# Mutating a minibinder against the glycine cleavage system transcriptional repressor

The starting design is a 64-residue minibinder that lays its third strand alongside a strand of its target, the glycine cleavage system transcriptional repressor from Gammaproteobacteria.

Starting design: EYYVYVEGDRENGPFSVYVYDEDGHLILSRYARLRRYNDDGNWVRYLRLRLPRNRTLYLRIVFR

Target: MKQSIVISVLGEDSPGLVESLSKLVVAHQGDWVESRMASLAGQFAGILQVDLPIDQVQPFSQALEQADFGLKVIFEAAVTDATQAPMKTYQLELVGQDRPGIIHKLSSVLAQLNVNVDELETEVVEASMSGEHLFKASIRIEVSAADGADAIADALEAIANELIVDIELAES

Predicted structure:
């Protein structure tokens, strides 16, 4: 009988961390199901879902805590919902001059509309011709199929006008 | 895959592009501004839209 668990990791980035994690997963008869992991500013962090035999869960957690990867680890049981309303996935792309509060304003609107954010990536880049700094965001969201995305598009346009940014919302 | 050319006479004028499928579902919305690429040129914008192929889509452009 298998159990699904969720693991978060955080620590200094070094070569071979994913290989070391995957080795422990295999050693405990686990399946690496889904993950989001990244290196940012010298830190490695991520979240990982593993399915493994129930009798391997405690040994795996102990082995991972004892491993000298230099990673902090948190374990949770996976949450499984039996039935969900139909959802559609949209990709939101934003670009404009870097200024304070863009993410806060954007996230506030999404929260007010009860929009789930699956992934969010941001970066500040230097524009090739002017040398000015651009802020870019790429966000994957889930939208109720029954409600559609029109209200979200309208709210995003208001933000884009206020902050002087370009925004695209596209079904993915 | 698709390119949309928008031209206007208003400095930094915002506009929106909406694309819907036959069932009225929103496929894409884009809010953007016109730009002047030459000092004495018109205010224009070229947009690249990645849209599904082999489907009837409805496009609407709104100037703000």

Binder residues Ile27, Ser29 and Tyr31 form backbone hydrogen bonds with target residues Glu171, Leu169 and Ile167, respectively. The binder's Ser16, Tyr18 and Arg64 converge on Glu157 in a target helix, while other arginines meet the target's Asp166 and Glu168. Nothing here is measured: every structure and outcome is a computed prediction.

Each trial mutates the incumbent, the best design so far.

## Tyr31Phe and Arg55Gln

How would you characterise the impact of phenylalanine in place of Tyr31 and glutamine in place of Arg55 on the bound state?

It is predicted to be stabilised, and both mutations enter the incumbent. Without the hydroxyl, residue 31 loses its hydrogen bond to the target's Asn161 and its packing against Ala160 and Asn161, but still rests against Glu157. Position 55 makes no steady contact, so the ring is the likelier cause, though it is not tested alone.

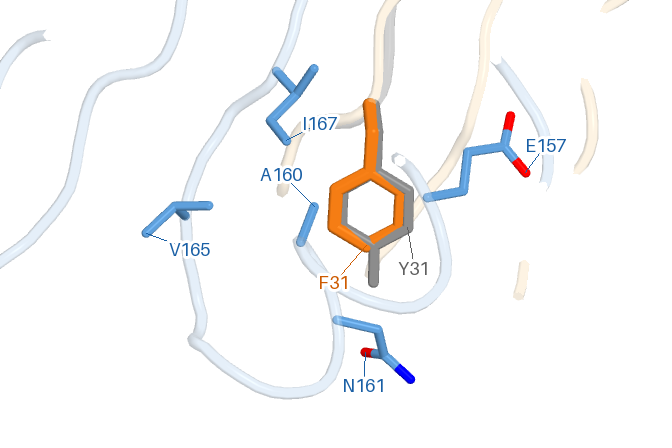
Phenylalanine (orange) in place of Tyr31 (gray), with target residues including Glu157, Asn161 and Ile167 (blue). The close-ups each come from a single predicted structure, whose polar contacts are dashed; the text goes by what most predictions agree on, which may be fewer bonds.

## Leu28Ile

In which direction does isoleucine in place of Leu28 push binding?

Sharply downward, by prediction. Leu28 lies against the target's Ala170, whereas the variant cannot be placed reliably. The contacts do not explain why so modest a mutation costs so much.

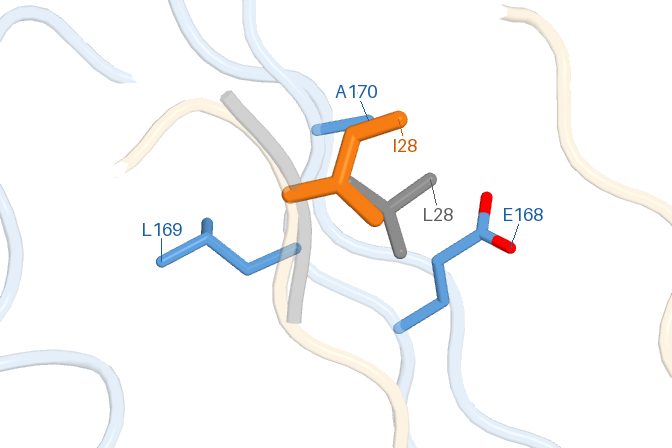
Isoleucine in place of Leu28, overlaid on the earlier pose beside target Glu168, Leu169 and Ala170.

## Leu28His and Phe31Ile

Do histidine in place of Leu28 and isoleucine in place of Phe31 cost us anything in binding?

Yes, predicted binding falls. His28 adds a hydrogen bond to the target's Glu168, and Ile31 touches Leu156 and Ala160 as well as Glu157. The new contacts may not repay the loss of leucine or the phenyl ring.

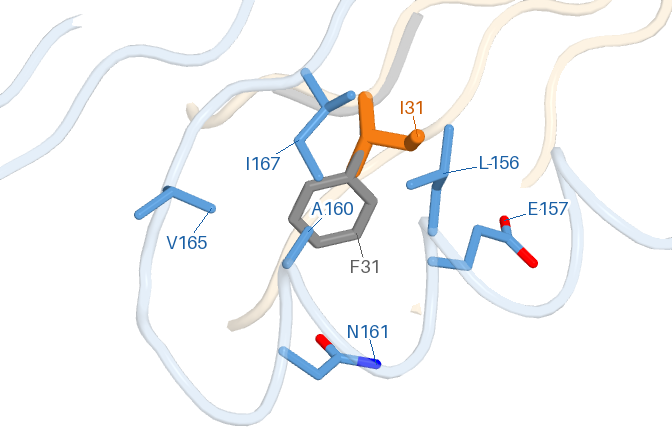
Isoleucine in place of Phe31, with target Leu156, Glu157 and Ala160.

## Arg33Asn

Will the target be bound less tightly with asparagine in place of Arg33?

Yes, less tightly, as modelled. Asn33 keeps the contact with the target's Ile164 and adds hydrogen bonds to Ala160, Val165 and Asp166. These may be worth less than arginine's positive charge near an acidic surface.

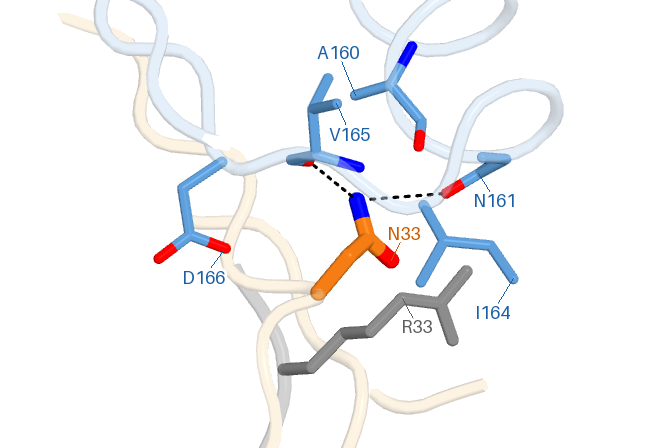
Asparagine in place of Arg33, with target Ala160, Ile164, Val165 and Asp166.

## Ile27Gly and Leu28Phe

What do glycine in place of Ile27 and phenylalanine in place of Leu28 do to the bound state?

They are predicted to destabilise it. Gly27 still pairs with the target's Glu171 and Phe28 covers Glu168 and Ala170, but binder His25 loses its hydrogen bond to target Lys88. Glycine's flexibility may loosen the strand, though either mutation could be responsible.

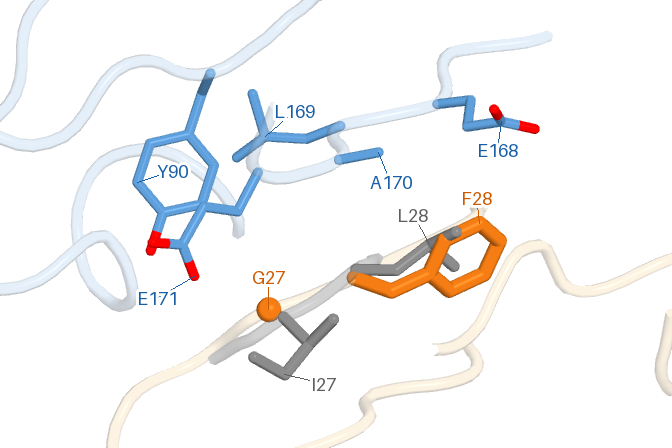
Glycine in place of Ile27 and phenylalanine in place of Leu28, with target Glu168, Ala170 and Glu171.

## Ser29Ala

Which way does alanine in place of Ser29 push binding?

Upward in the prediction, so Ala29 joins the incumbent. Backbone pairing with the target's Leu169 is unchanged, and no new contact explains the gain. Plausibly a methyl group is easier to bury here than a hydroxyl.

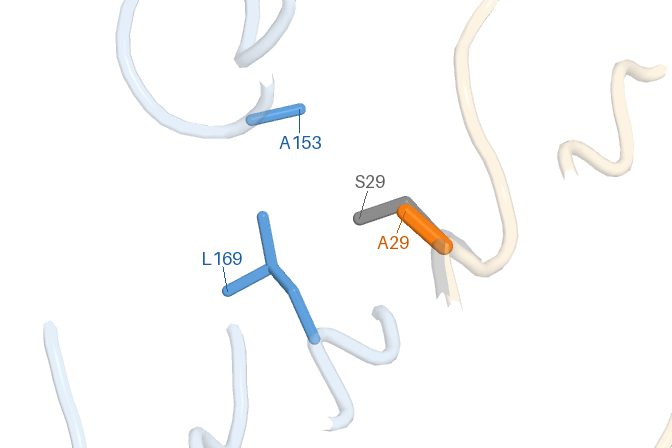
Alanine in place of Ser29, with target Ala153 and Leu169.

## Ala29Lys

Does lysine in place of Ala29 cost us any binding?

Yes, the computed loss is large. Lysine reaches the target's Ala153 and forms salt bridges with Asp154 and Glu157, but binder Phe31 shifts from Ala153 and Leu156 to Ala160 and Asn161. The long side chain seems to crowd the ring out of its seat.

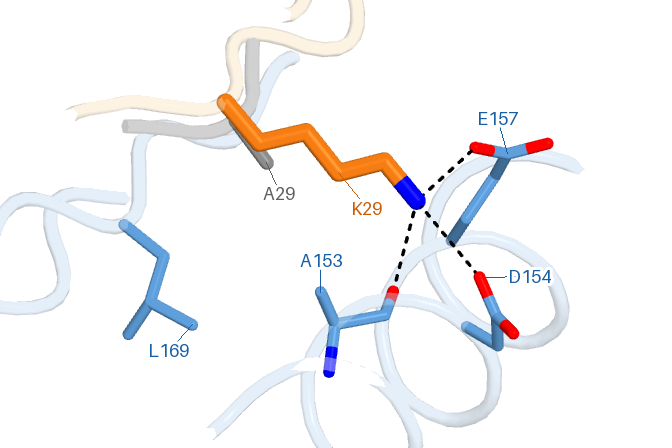
Lysine in place of Ala29, with target Ala153, Asp154 and Glu157.

## Pro14Thr and Leu28Asn

Will the target be held less tightly with threonine in place of Pro14 and asparagine in place of Leu28?

Yes, a looser hold is predicted. Thr14 hydrogen-bonds to the target's Asn161 and Asn28 to Glu168, but leucine's packing against Glu168 and Ala170 disappears. Trading nonpolar contact for bonds that compete with water may be the cost.

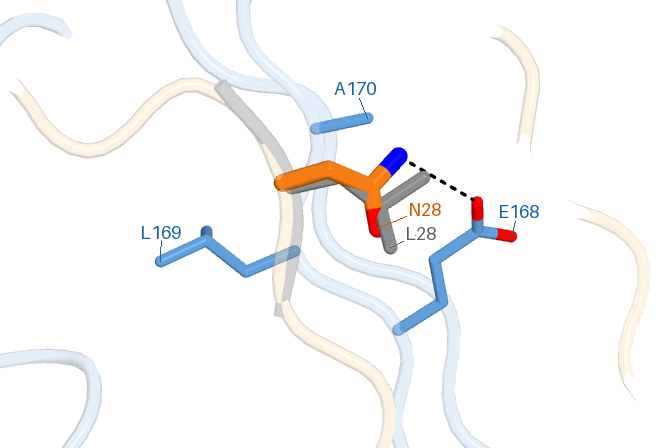
Asparagine in place of Leu28, with target Glu168 and Ala170.

## Ile27Met and Arg64Tyr

How do methionine in place of Ile27 and tyrosine in place of Arg64 affect the bound state?

The modelled complex is destabilised. Met27 preserves the backbone pairing with the target's Glu171, while Tyr64 offers Glu157 a hydrogen bond instead of a salt bridge. The lost charge is a reasonable suspect, although methionine may contribute.

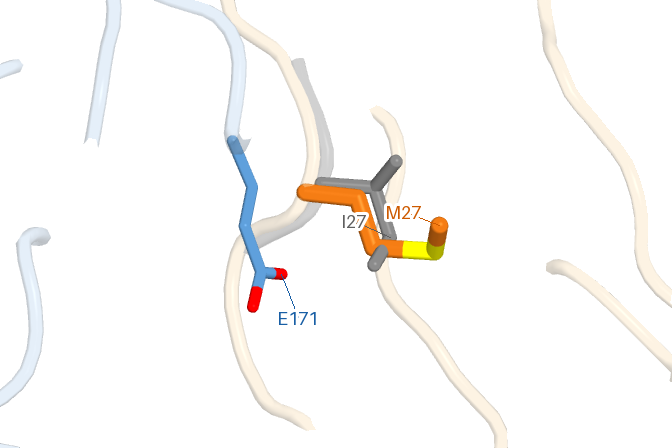
Methionine in place of Ile27, with target Glu171.

## Ser16Glu and His25Asp

In which direction do glutamate in place of Ser16 and aspartate in place of His25 push binding?

Steeply downward in the prediction, with no dependable binding arrangement. In the incumbent, Ser16 hydrogen-bonds to the target's Glu157 and His25 to Lys88. Glu16 could repel Glu157, but its effect is not isolated.

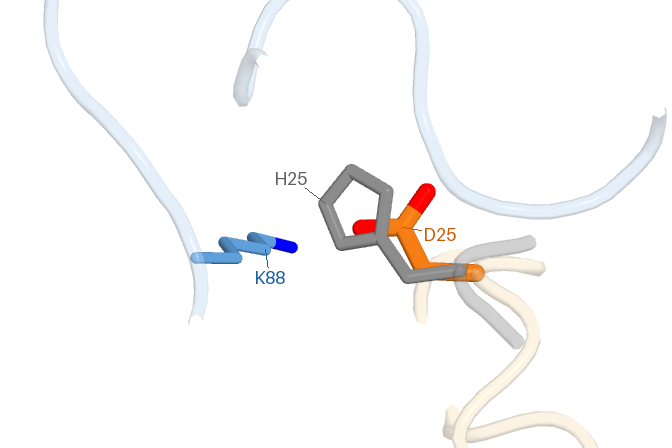
Aspartate in place of His25, overlaid on the earlier pose beside target Lys88.

## Leu28Ile alongside Ala29

Does isoleucine in place of Leu28 cost anything now that the binder carries Ala29?

No, predicted binding roughly holds, and the incumbent stays. Ile28 touches the target's Ala170 but not Glu168, which also loses its salt bridge to binder Arg30. The earlier collapse therefore seems not to reflect a general intolerance of isoleucine.

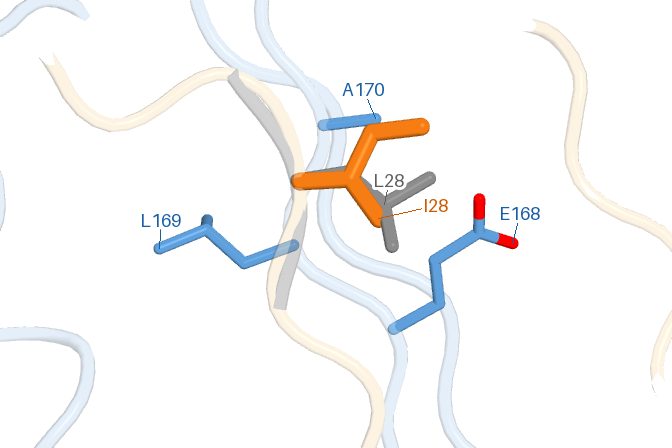
Isoleucine in place of Leu28, with target Glu168 and Ala170.

## Phe31Val

Will the target be bound less tightly with valine in place of Phe31?

Yes, far less tightly, by prediction. Phenylalanine nestles among the target's Ala153, Leu156, Glu157 and Ile167. Valine keeps the backbone pairing but packs only against Glu157 and Ala160, and is probably too short to fill the space between helix and strand.

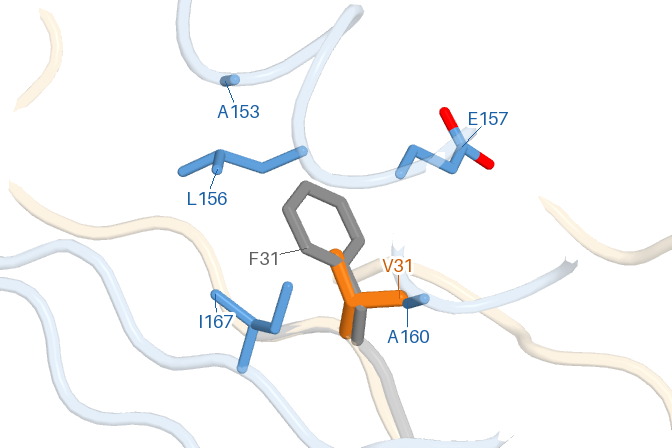
Valine in place of Phe31, with target Ala153, Leu156, Glu157 and Ile167.

## Val4Leu and Tyr20Arg

How would you characterise the impact of leucine in place of Val4 and arginine in place of Tyr20?

The computed bound state is stabilised, and both mutations pass into the incumbent. Tyr20 only grazes the target's Asp150, whereas Arg20 forms a salt bridge with it. Position 4 has no lasting target contact, so the charge pair is the likelier cause, though Leu4 might help the fold.

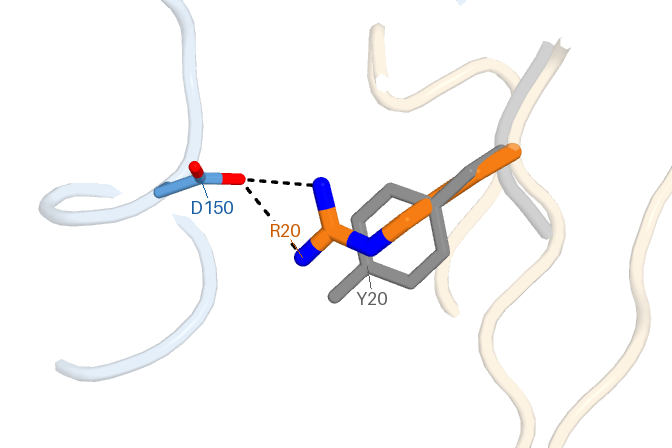
Arginine in place of Tyr20, with target Asp150.

## Leu28Ile and Asn54Gly

Which way do isoleucine in place of Leu28 and glycine in place of Asn54 push binding?

Predicted binding stays about where it is, and neither is kept. Isoleucine again retains the target's Ala170 while releasing Glu168, and position 54 makes no steady contact in either form.

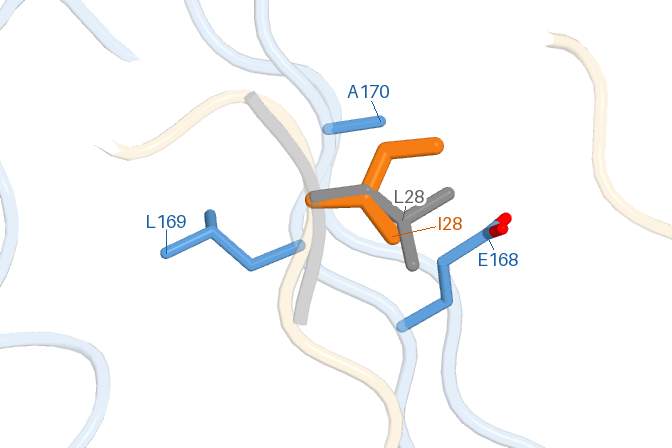
Isoleucine in place of Leu28, with target Glu168, Leu169 and Ala170.

## Ala32Arg

Does arginine in place of Ala32 cost us anything in binding?

Yes, a great deal, as modelled. Arg32 gains a salt bridge to the target's Asp166, but binder Arg45 loses its own. Target Glu157 also loses binder Arg64 and ends up near the binder's like-charged Glu7. The added arginine appears to upset an existing charge network.

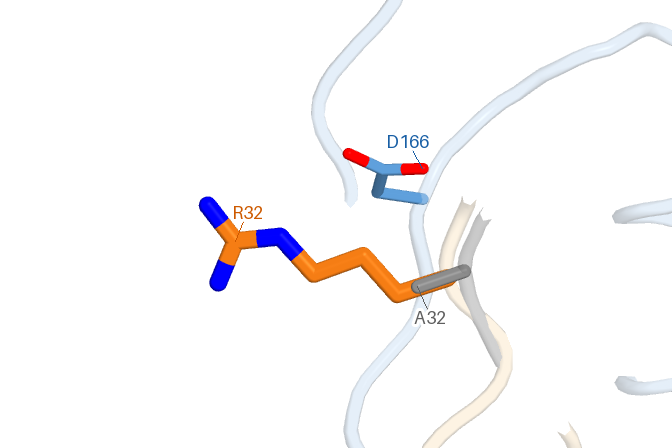
Arginine in place of Ala32, with target Asp166.

## Arg48Tyr

Will the target be held less tightly with tyrosine in place of Arg48?

Yes, weaker binding is expected. Both side chains merely brush the target's Glu168, so the contacts offer no explanation. Longer-range attraction to the acidic surface may matter.

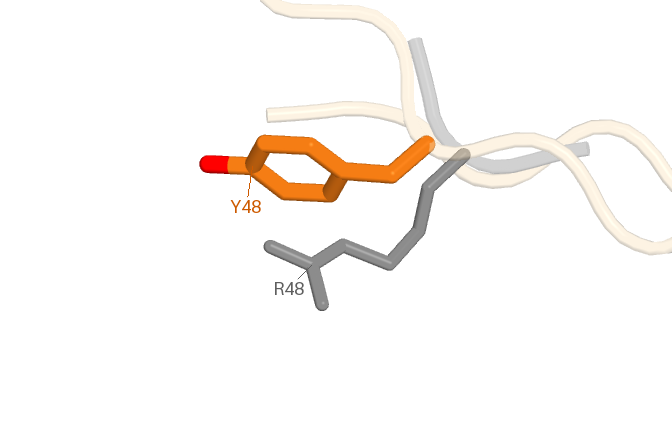
Tyrosine in place of Arg48, with no target residue near enough to draw.

## Tyr2Phe and His25Arg

What do phenylalanine in place of Tyr2 and arginine in place of His25 do to the bound state?

It is predicted to be greatly destabilised, and the binder's placement becomes uncertain. In the incumbent, Tyr2 has no steady target contact and His25 only skims the target's Lys88, leaving the loss unexplained.

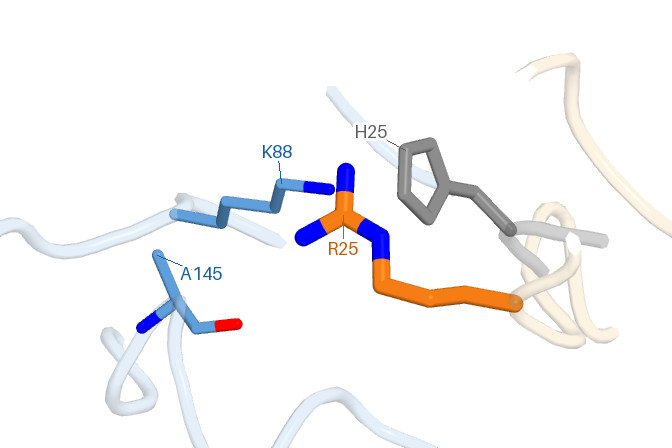
Arginine in place of His25, overlaid on the earlier pose beside target Lys88 and Ala145.

## Ile27Phe and Phe31Asn

In which direction do phenylalanine in place of Ile27 and asparagine in place of Phe31 push binding?

Far downward, by prediction, and no trustworthy complex emerges. Both original residues pair with the target strand. Small, polar asparagine probably cannot replace the ring against the target's Ala153, Leu156 and Ile167, though Phe27 may share the blame.

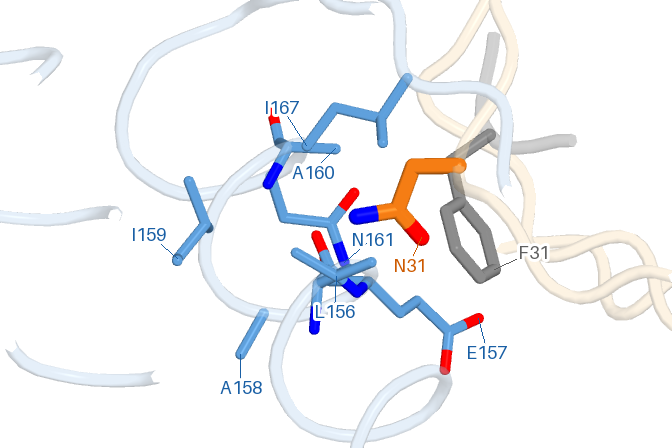
Asparagine in place of Phe31, overlaid on the earlier pose beside target Leu156, Glu157 and Ile167.

## What this target wants from a binder

The best design is the last incumbent, carrying Leu4, Arg20, Ala29, Phe31 and Gln55. It is predicted to bind far better than the start, through a confidently modelled interface.

Final design: EYYLYVEGDRENGPFSVYVRDEDGHLILARFARLRRYNDDGNWVRYLRLRLPRNQTLYLRIVFR

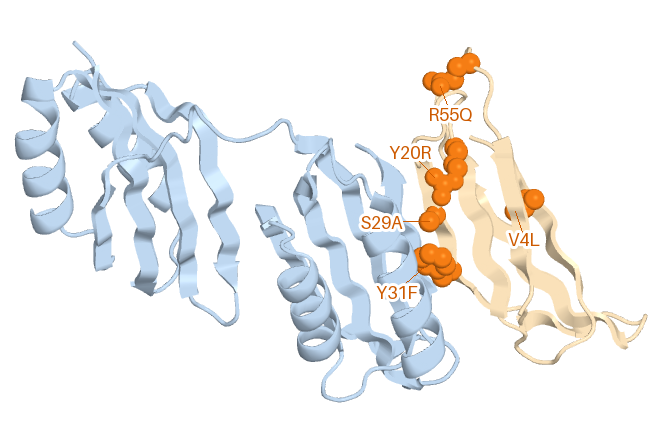
The final complex, with the target pale blue, the binder pale orange and the mutated side chains as orange spheres.

The predictions favor a binder strand whose positions 27, 29 and 31 pair with the backbone of the target's Glu171, Leu169 and Ile167. Position 31 does best with phenylalanine, which reaches between helix and strand, and position 29 with alanine, which leaves it room. Position 28 suits leucine against the target's Glu168 and Ala170, with isoleucine tolerated in the designs carrying Ala29.

Around this strand, the predictions favor arginines facing the target's acids: Arg20 with Asp150, Arg30 with Glu168, Arg45 with Asp166, and Arg64 with Glu157, which also accepts hydrogen bonds from binder Ser16 and Tyr18. They favor keeping the binder's Arg33 and Arg48 as well.

They disfavor smaller side chains at 31, lysine at 29 and arginine at 32. Replacing the binder's His25 or Ile27 also fares poorly, though each is tested only alongside other mutations. Above all, a new hydrogen bond or salt bridge tends to bring no predicted gain when it displaces existing packing or charge pairs.